User: The target is a DUF72 domain-containing protein from unclassified Acidobacteriota.

Target sequence: MNIAVIGWGSLLWCRGSLRIRTKWRGDGPVLPIEFARVSEDGRLTLVIHPGSAPQPTYWALSELDELRAARRNLKEREGCPLANIHYFPLDEASPSIPPEVETELGSWLPKHKGVEAVIWTGLKTNWEEKFDKRAFSIDEAVRHLEKLDEERRQARATYDRAKEYVQNAPPSIQTEVRKLMRERGWADAKLSDLLFEGEREK

Starting minibinder: QSPAALLRLHSAGKYDEMRELAKNFSLADIVETYSYEAEDVPPAEAKKVGASFDKEKIEAFGKKYFGKYKNMFLDFMKGLGL

Backbone model:
Amino acid sequence: MNIAVIGWGSLLWCRGSLRIRTKWRGDGPVLPIEFARVSEDGRLTLVIHPGSAPQPTYWALSELDELRAARRNLKEREGCPLANIHYFPLDEASPSIPPEVETELGSWLPKHKGVEAVIWTGLKTNWEEKFDKRAFSIDEAVRHLEKLDEERRQARATYDRAKEYVQNAPPSIQTEVRKLMRERGWADAKLSDLLFEGEREK
Amino acid sequence: QSPAALLRLHSAGKYDEMRELAKNFSLADIVETYSYEAEDVPPAEAKKVGASFDKEKIEAFGKKYFGKYKNMFLDFMKGLGL
Repeated sequence: MNIAVIGWGSLLWCRGSLRIRTKWRGDGPVLPIEFARVSEDGRLTLVIHPGSAPQPTYWALSELDELRAARRNLKEREGCPLANIHYFPLDEASPSIPPEVETELGSWLPKHKGVEAVIWTGLKTNWEEKFDKRAFSIDEAVRHLEKLDEERRQARATYDRAKEYVQNAPPSIQTEVRKLMRERGWADAKLSDLLFEGEREK
Repeated sequence: QSPAALLRLHSAGKYDEMRELAKNFSLADIVETYSYEAEDVPPAEAKKVGASFDKEKIEAFGKKYFGKYKNMFLDFMKGLGL
């Protein structure tokens, strides 16, 4: 059996353990794909999301000629349960897939003579799970990325300000905390750089 | 009809239909079929847990065989209404 693996993200440049016997071809099914899933580390990842703008995908033939074996191989590369490795044509055990995806695959498969089945990673948005029942939206995704950028700047600014307050204390104020932080690399600010142009000993 | 059809009904959110269909199968057969289709779990272990009707054993089974995805398994079990 000739089995096509569909890719639209990191599979294209980071194959890992995925076993394919052709190059990626750019005439894959056109599917509704968006940055709608939050990873454990807070990144957004591309998943099929019903109603999203249609996106071109890529495909390659699996080295494996049995559907379940090909699905296991993709599962190993993706690190998800086998249930999240979807396939077409559907059978009795198949999870529900979005009608627009089923329609597109039903049109796509006959046009690619020799391809008998298709597999892909069918992970969904986890937005409501991650954000206390809030529905996914483009605005939500953009705000999420803006917040990550703001939090990084805030954390850096707090560190810089804390370090400044210790280092810029007057030279005559040598508390135990200041002395210990100097041992940890927080050197006193140089007198000539600040306020002592003609104020102190020369 | 096969217990495998429960997977499609659950994924579609059709819980009333899922529960009605589930009446035709033992819990042991349902857990066996789901666990094989979803994660390649050995049939003997799945059958044993399904036959127990023990919430603690079912949760431990989910942890052992689904790991960080145990909630996927537990959500399926909740869909059965048990």

Advisor: Every structure and binding outcome here is computed rather than measured.

User: Suppose the binder takes alanine 5 to tyrosine and aspartate 40 to tryptophan. Ala5, in helix 1, touches target Glu92, and Asp40, in a loop, forms salt bridges with target Arg68 and Arg72. What happens?

Advisor: Predicted binding weakens sharply, with no reliable pose. Tryptophan cannot balance those arginines' charge, which may matter, though either change could be responsible.

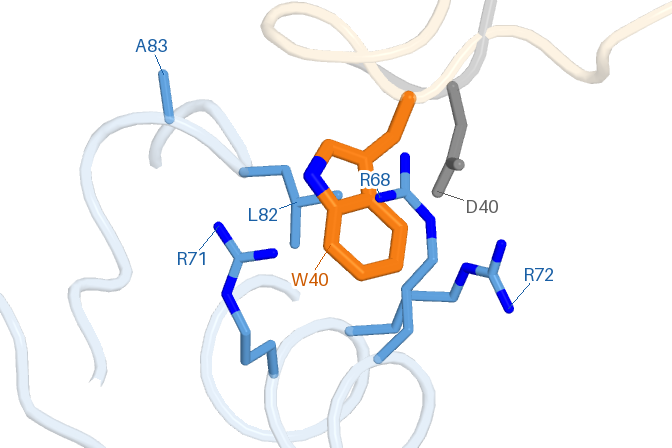
Aspartate 40 to tryptophan on the parent's pose near target Arg68 and Arg72, with the old side chain gray, the new orange and target residues blue. In every panel, a dashed line is a polar contact in that particular model; a bond that most other predictions lack is treated as absent in the text.

User: Does alanine 4 to methionine with arginine 8 to lysine outperform the parent sequence? In helix 1, Ala4 touches target Ala93, while Arg8 meets target Ser94 and hydrogen-bonds to Asp91's backbone.

Advisor: No, it is predicted to underperform. Met4 keeps its contact, but binder Glu37 leaves target Ala93. Lys8 retains Ser94 and trades the Asp91 bond for a backbone bond to Ser96, perhaps a poorer arrangement.

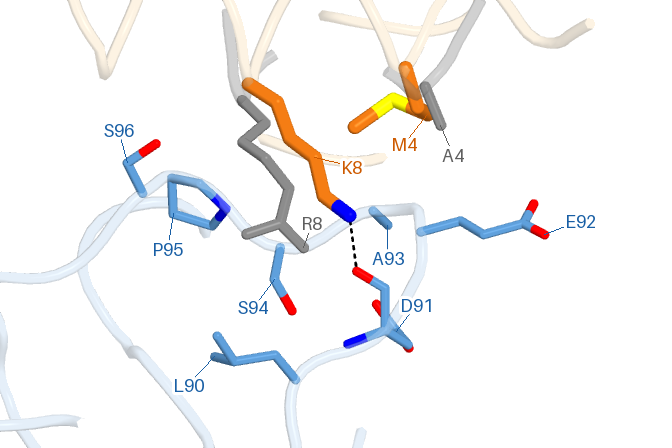
Arginine 8 to lysine and alanine 4 to methionine beside target residues Leu90 to Ser96.

User: Is predicted binding lost with glutamine 1 to aspartate, alanine 4 to arginine, glutamate 37 to tryptophan and tyrosine 69 to leucine? Gln1 grazes target Glu92. Glu37, in helix 3, pairs with target Arg68 and touches Ala93. The loop residue Tyr69 lies against target Cys80 and Pro81, hydrogen-bonding to Gly79's backbone.

Advisor: Yes, modelled binding declines steeply, and placement becomes uncertain. Leucine lacks tyrosine's ring and hydroxyl, one possible cause among several.

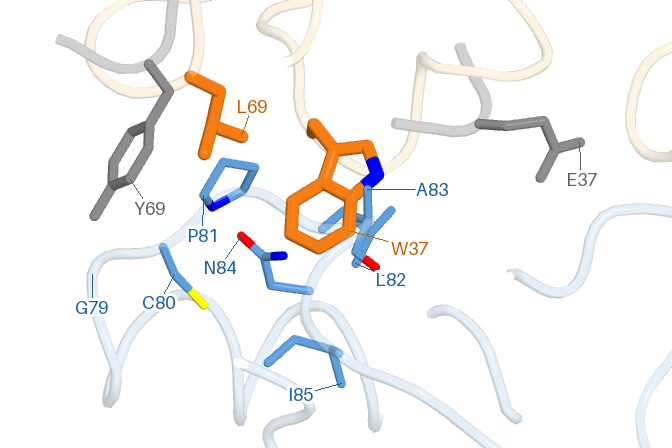
Glutamate 37 to tryptophan and tyrosine 69 to leucine on the parent's pose, near target Gly79 to Ile85.

User: Is alanine 4 to tryptophan, alanine 5 to histidine, serine 11 to leucine and tyrosine 69 to lysine worth synthesizing, judging by predicted affinity? Ser11, in helix 1, touches target Pro95 and Ser96 and hydrogen-bonds to the latter's backbone.

Advisor: No, it is predicted to bind far worse, and no convincing complex emerges. Binder positions 11 and 69 both lose hydroxyls, while the added bulk may crowd helix 1.

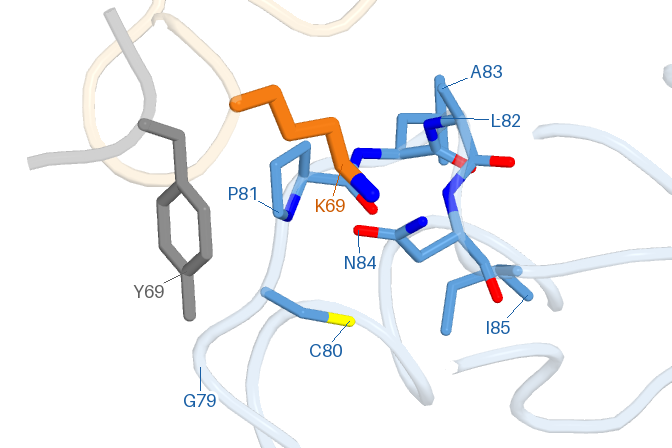
Tyrosine 69 to lysine on the parent's pose, near target Gly79, Cys80 and Pro81.

User: Suppose the next step is arginine 8 to glutamine and glutamate 39 to arginine. Glu39, in helix 3, pairs with target Lys75, touches Pro81 and hydrogen-bonds to Leu82's backbone.

Advisor: Binding is expected to weaken greatly, with no dependable pose. Arg39 could be repelled by target Lys75, though its effect is not isolated.

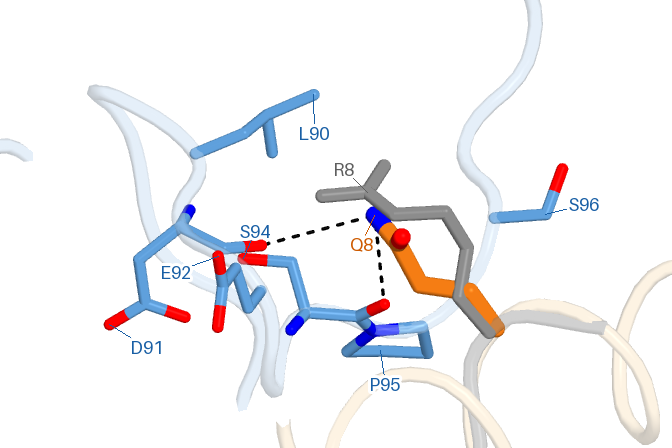
Arginine 8 to glutamine near target Asp91 and Ser94.

User: Does glutamine 1 to glutamate, alanine 12 to lysine, glutamate 37 to glutamine and aspartate 40 to proline beat the parent sequence? Ala12, in helix 1, only brushes target Ser96.

Advisor: No, it falls far short in the prediction and lacks a settled pose. Both acids facing target Arg68 disappear, and proline may distort the binder's loop.

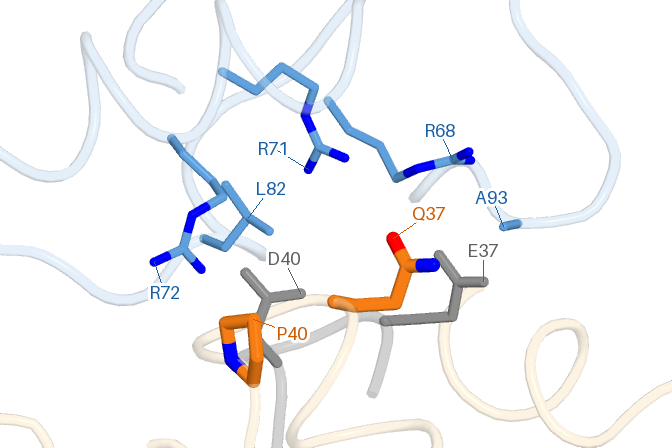
Glutamate 37 to glutamine and aspartate 40 to proline near target Arg68 and Arg72.

User: Is modelled binding lost with alanine 28 to lysine and glutamate 39 to methionine? Ala28, in helix 3, has no lasting target contact, while Glu39 meets target Lys75, Pro81 and Leu82.

Advisor: No, predicted binding rises greatly, and this becomes the parent sequence. Met39 rests on target Pro81, and binder Asp40 takes over the Lys75 salt bridge. Lys28 makes no steady contact, and binder Glu37 and Met72 leave target Ala93 and Ala83, respectively. Methionine plausibly suits proline's nonpolar ring, though Lys28 may contribute indirectly.

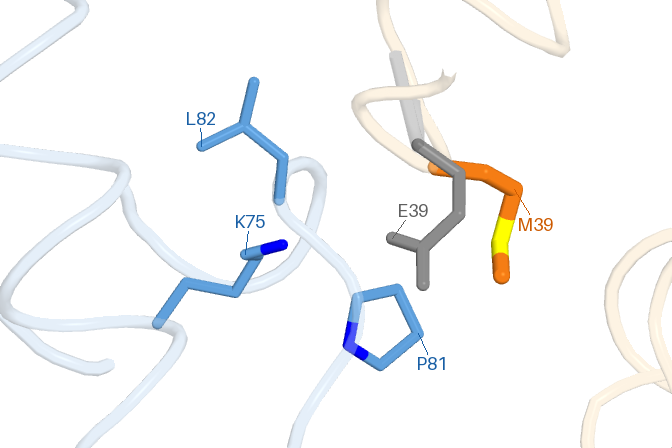
Glutamate 39 to methionine beside target Lys75, Pro81 and Leu82.

User: Is alanine 4 to valine, leucine 7 to proline, glutamate 37 to leucine and aspartate 40 to leucine worth making? Leu7, in helix 1, grazes target Ala93, and Asp40 now pairs with target Arg68, Arg72 and Lys75.

Advisor: No, expected binding is far worse, with no trustworthy pose. Leucines cannot complement that positive patch, and proline may disrupt helix 1.

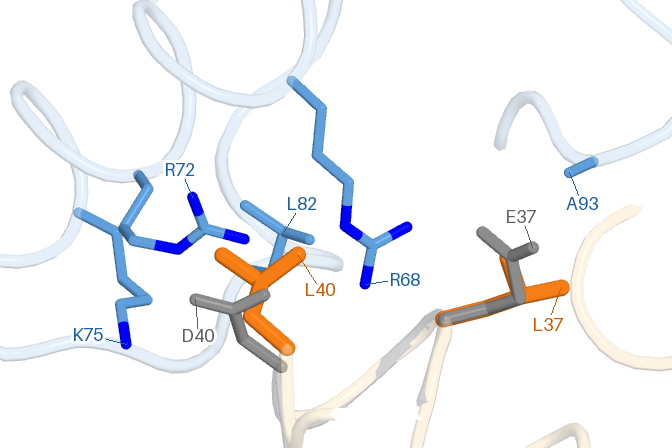
Aspartate 40 to leucine and glutamate 37 to leucine on the parent's pose, near target Arg68, Arg72 and Lys75.

User: Suppose we introduce methionine 39 to glutamate and aspartate 54 to threonine. Met39 sits on target Pro81, and the loop residue Asp54 has no stable target contact.

Advisor: Predicted binding drops a long way. Glu39 only skims target Lys75 and Pro81, although binder Met72 regains Ala83. Thr54 makes no steady contact. Since Lys28 remains, this points to Met39 as the source of the earlier gain, though Thr54 clouds the comparison.

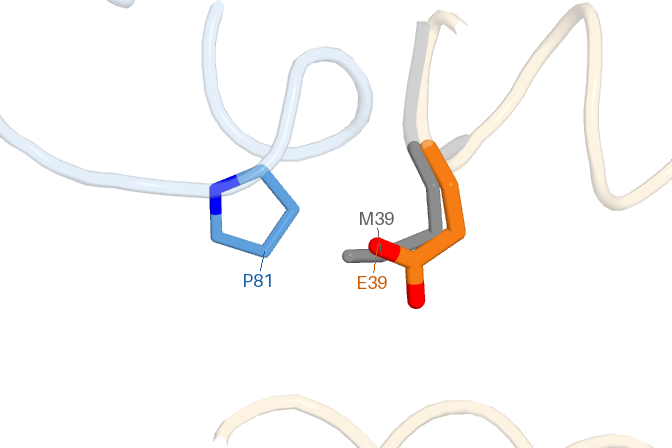
Methionine 39 to glutamate beside target Pro81.

User: Does serine 11 to alanine, alanine 12 to leucine, tyrosine 36 to tryptophan and methionine 39 to threonine outperform the parent sequence? Tyr36, in helix 3, leans on target Arg68 and hydrogen-bonds to it through its own backbone.

Advisor: No, it is predicted to do far worse, without a clear pose. Ala11 lacks a hydroxyl for target Ser96, and threonine may be too short to cover Pro81.

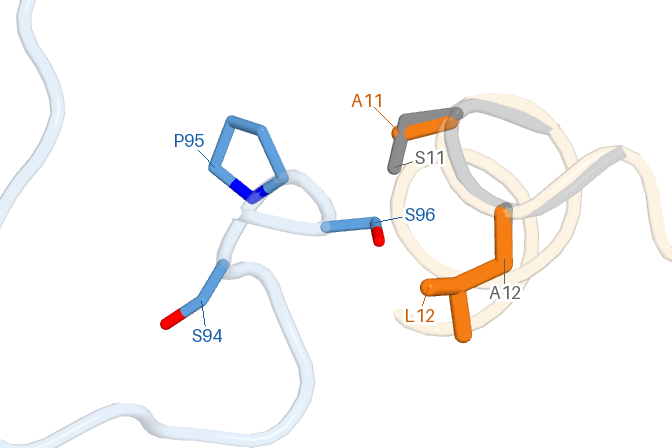
Serine 11 to alanine and alanine 12 to leucine on the parent's pose, near target Ser94, Pro95 and Ser96.

User: Is predicted binding lost with serine 2 to glycine, alanine 5 to glycine, aspartate 40 to serine and tyrosine 69 to aspartate? Ser2, in the opening loop, hydrogen-bonds to target Glu92, which Ala5 now just brushes.

Advisor: Yes, computed binding falls heavily, leaving the pose unresolved. Glycines may loosen the binder's first helix, while Asp40's charge and Tyr69's ring both vanish.

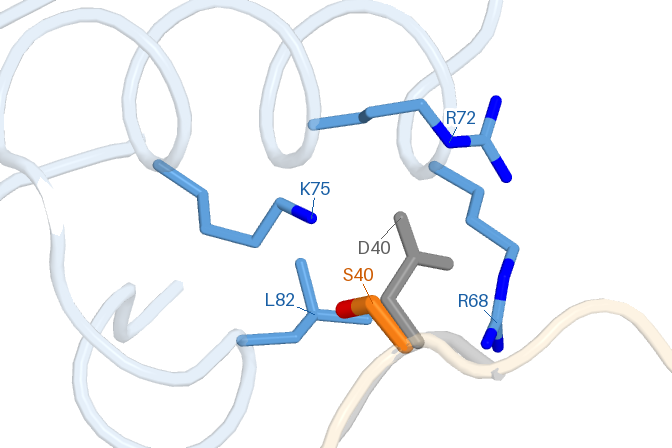
Aspartate 40 to serine on the parent's pose, near target Arg68, Arg72 and Lys75.

User: Is alanine 5 to isoleucine, leucine 7 to phenylalanine, alanine 12 to proline and tyrosine 36 to histidine worth synthesizing? The first three touch the target lightly, and Tyr36 meets its Arg68.

Advisor: No, it is expected to bind much worse, and its placement is unreliable. Proline could break helix 1, and histidine offers target Arg68 a smaller ring.

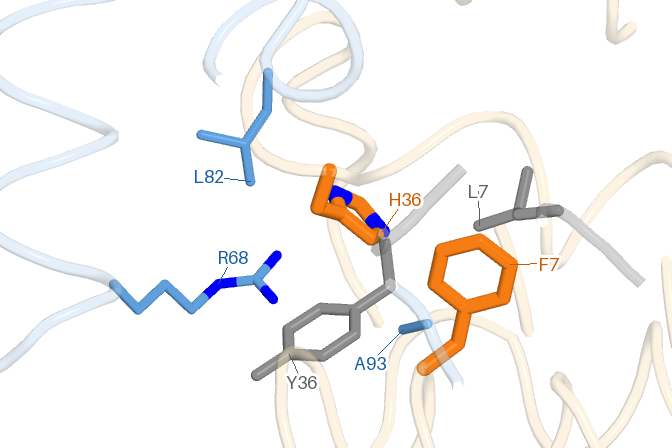
Tyrosine 36 to histidine and leucine 7 to phenylalanine on the parent's pose, near target Arg68 and Ala93.

User: Suppose we combine leucine 7 to methionine, arginine 8 to isoleucine, tyrosine 36 to histidine and aspartate 40 to asparagine. In this parent, Arg8 simply rests against target Ser94.

Advisor: Modelled binding is far weaker, with no credible pose. Asparagine keeps aspartate's shape without its charge, hinting that charge matters, though the other changes could explain the loss.

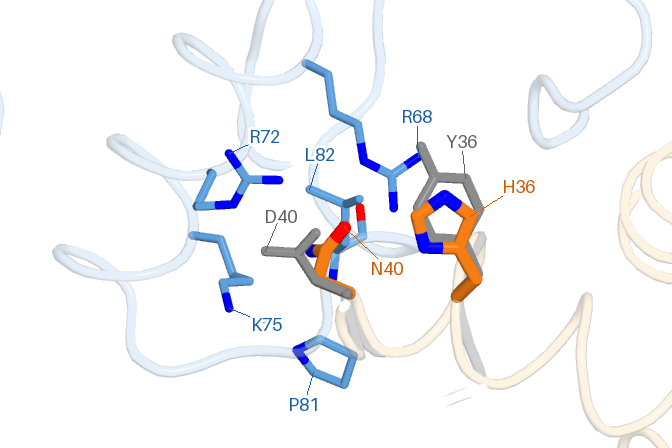
Aspartate 40 to asparagine and tyrosine 36 to histidine on the parent's pose, near target Arg68, Arg72 and Lys75.

User: Does leucine 7 to methionine, arginine 8 to isoleucine, alanine 12 to phenylalanine and tyrosine 36 to tryptophan beat the parent sequence? The old residues meet target Ala93, Ser94, Ser96 and Arg68, respectively.

Advisor: No, it trails badly in the prediction, with no firm pose despite keeping binder Asp40. Nonpolar bulk may suit the target's serine-rich loop poorly, or Trp36 may not fit.

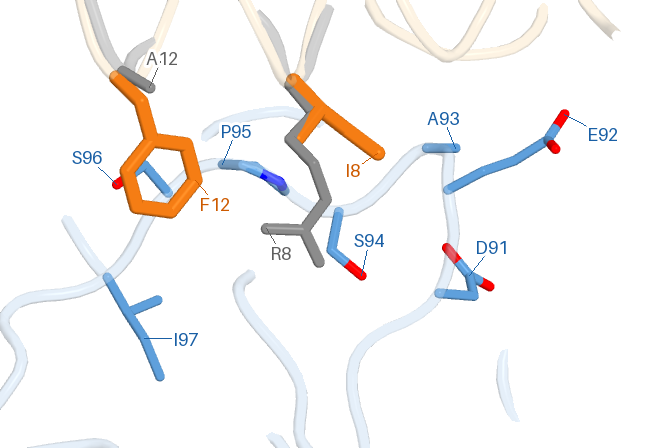
Arginine 8 to isoleucine and alanine 12 to phenylalanine on the parent's pose, near target Asp91 to Ile97.

User: Is computed binding lost with leucine 7 to alanine and serine 11 to glutamate? Leu7 grazes target Ala93, and Ser11 bonds to target Ser96's backbone.

Advisor: Yes, predicted binding declines. Ala7 brushes target Pro95, and binder Arg8 shifts from Ser94 to Glu92 and Ser96. Glu11 still touches target Pro95 and Ser96 and gains a salt bridge to Lys124, but loses the hydrogen bond. An exposed salt bridge may not repay that loss, or Leu7 may be missed.

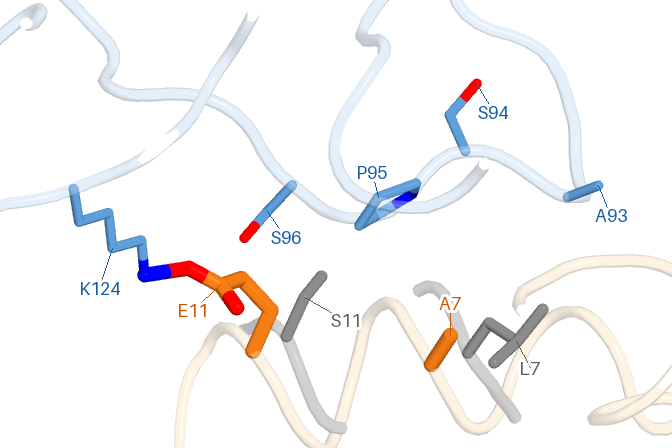
Serine 11 to glutamate and leucine 7 to alanine near target Pro95, Ser96 and Lys124.

User: Is alanine 5 to serine, arginine 8 to asparagine, glutamate 37 to asparagine and alanine 44 to glutamate worth making? Ala5 grazes target Glu92, Arg8 touches Ser94 and Glu37 pairs with Arg68. Ala44, in helix 4, has no steady contact.

Advisor: Yes, likely worth it: predicted binding improves, making this the parent sequence. Asn8 hydrogen-bonds to target Ser94's backbone, Ser5 still grazes Glu92, and Glu44 makes no lasting contact. Asn37 gives up the salt bridge and lightly touches target Arg68, Leu82, Ala83 and Ala93. The new hydrogen bond may help, but no change is isolated.

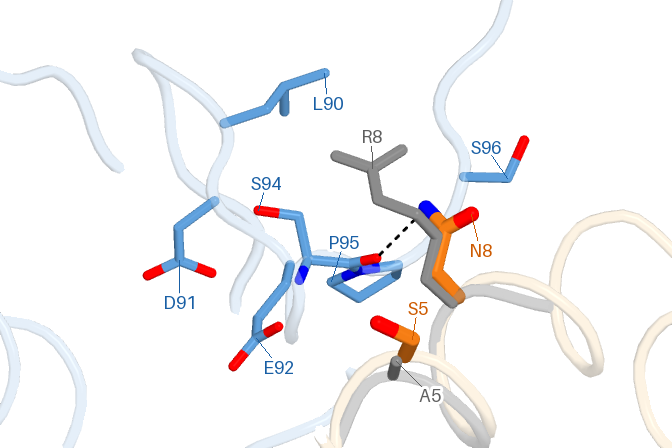
Arginine 8 to asparagine and alanine 5 to serine near target Glu92 and Ser94.

User: Which design is best overall, and what does this target want?

Advisor: That last variant, predicted to bind far better than the start: QSPASLLNLHSAGKYDEMRELAKNFSLKDIVETYSYNAMDVPPEEAKKVGASFDKEKIEAFGKKYFGKYKNMFLDFMKGLGL

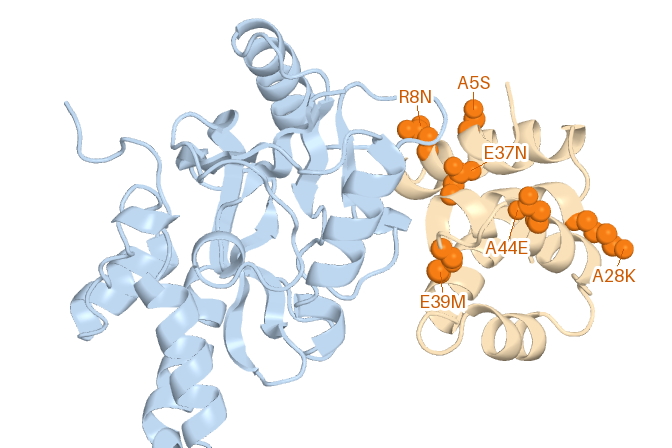
The final complex, with the target pale blue, the binder pale orange and side chains differing from the start as orange spheres.

The predictions favor a negative charge at binder position 40, facing target Arg68, Arg72 and Lys75, with binder Tyr36 against Arg68. The acid at 37 appears dispensable. Around target Pro81 they favor nonpolar and aromatic side chains: binder Met39, Met72 and Tyr69, which also bonds to target Gly79. Binder Ala38 joins target Leu82 and Ala83 backbone to backbone.

Along the target loop from Glu92 to Ser96, they favor small, mostly polar binder residues: Ser2, Asn8 and Ser11 for hydrogen bonds, and Ala4 for close packing. They disfavor charge at 39, losing the acid at 40, replacing Tyr36 or Tyr69, and adding bulk or proline to helix 1, although each of these comes only from combined changes.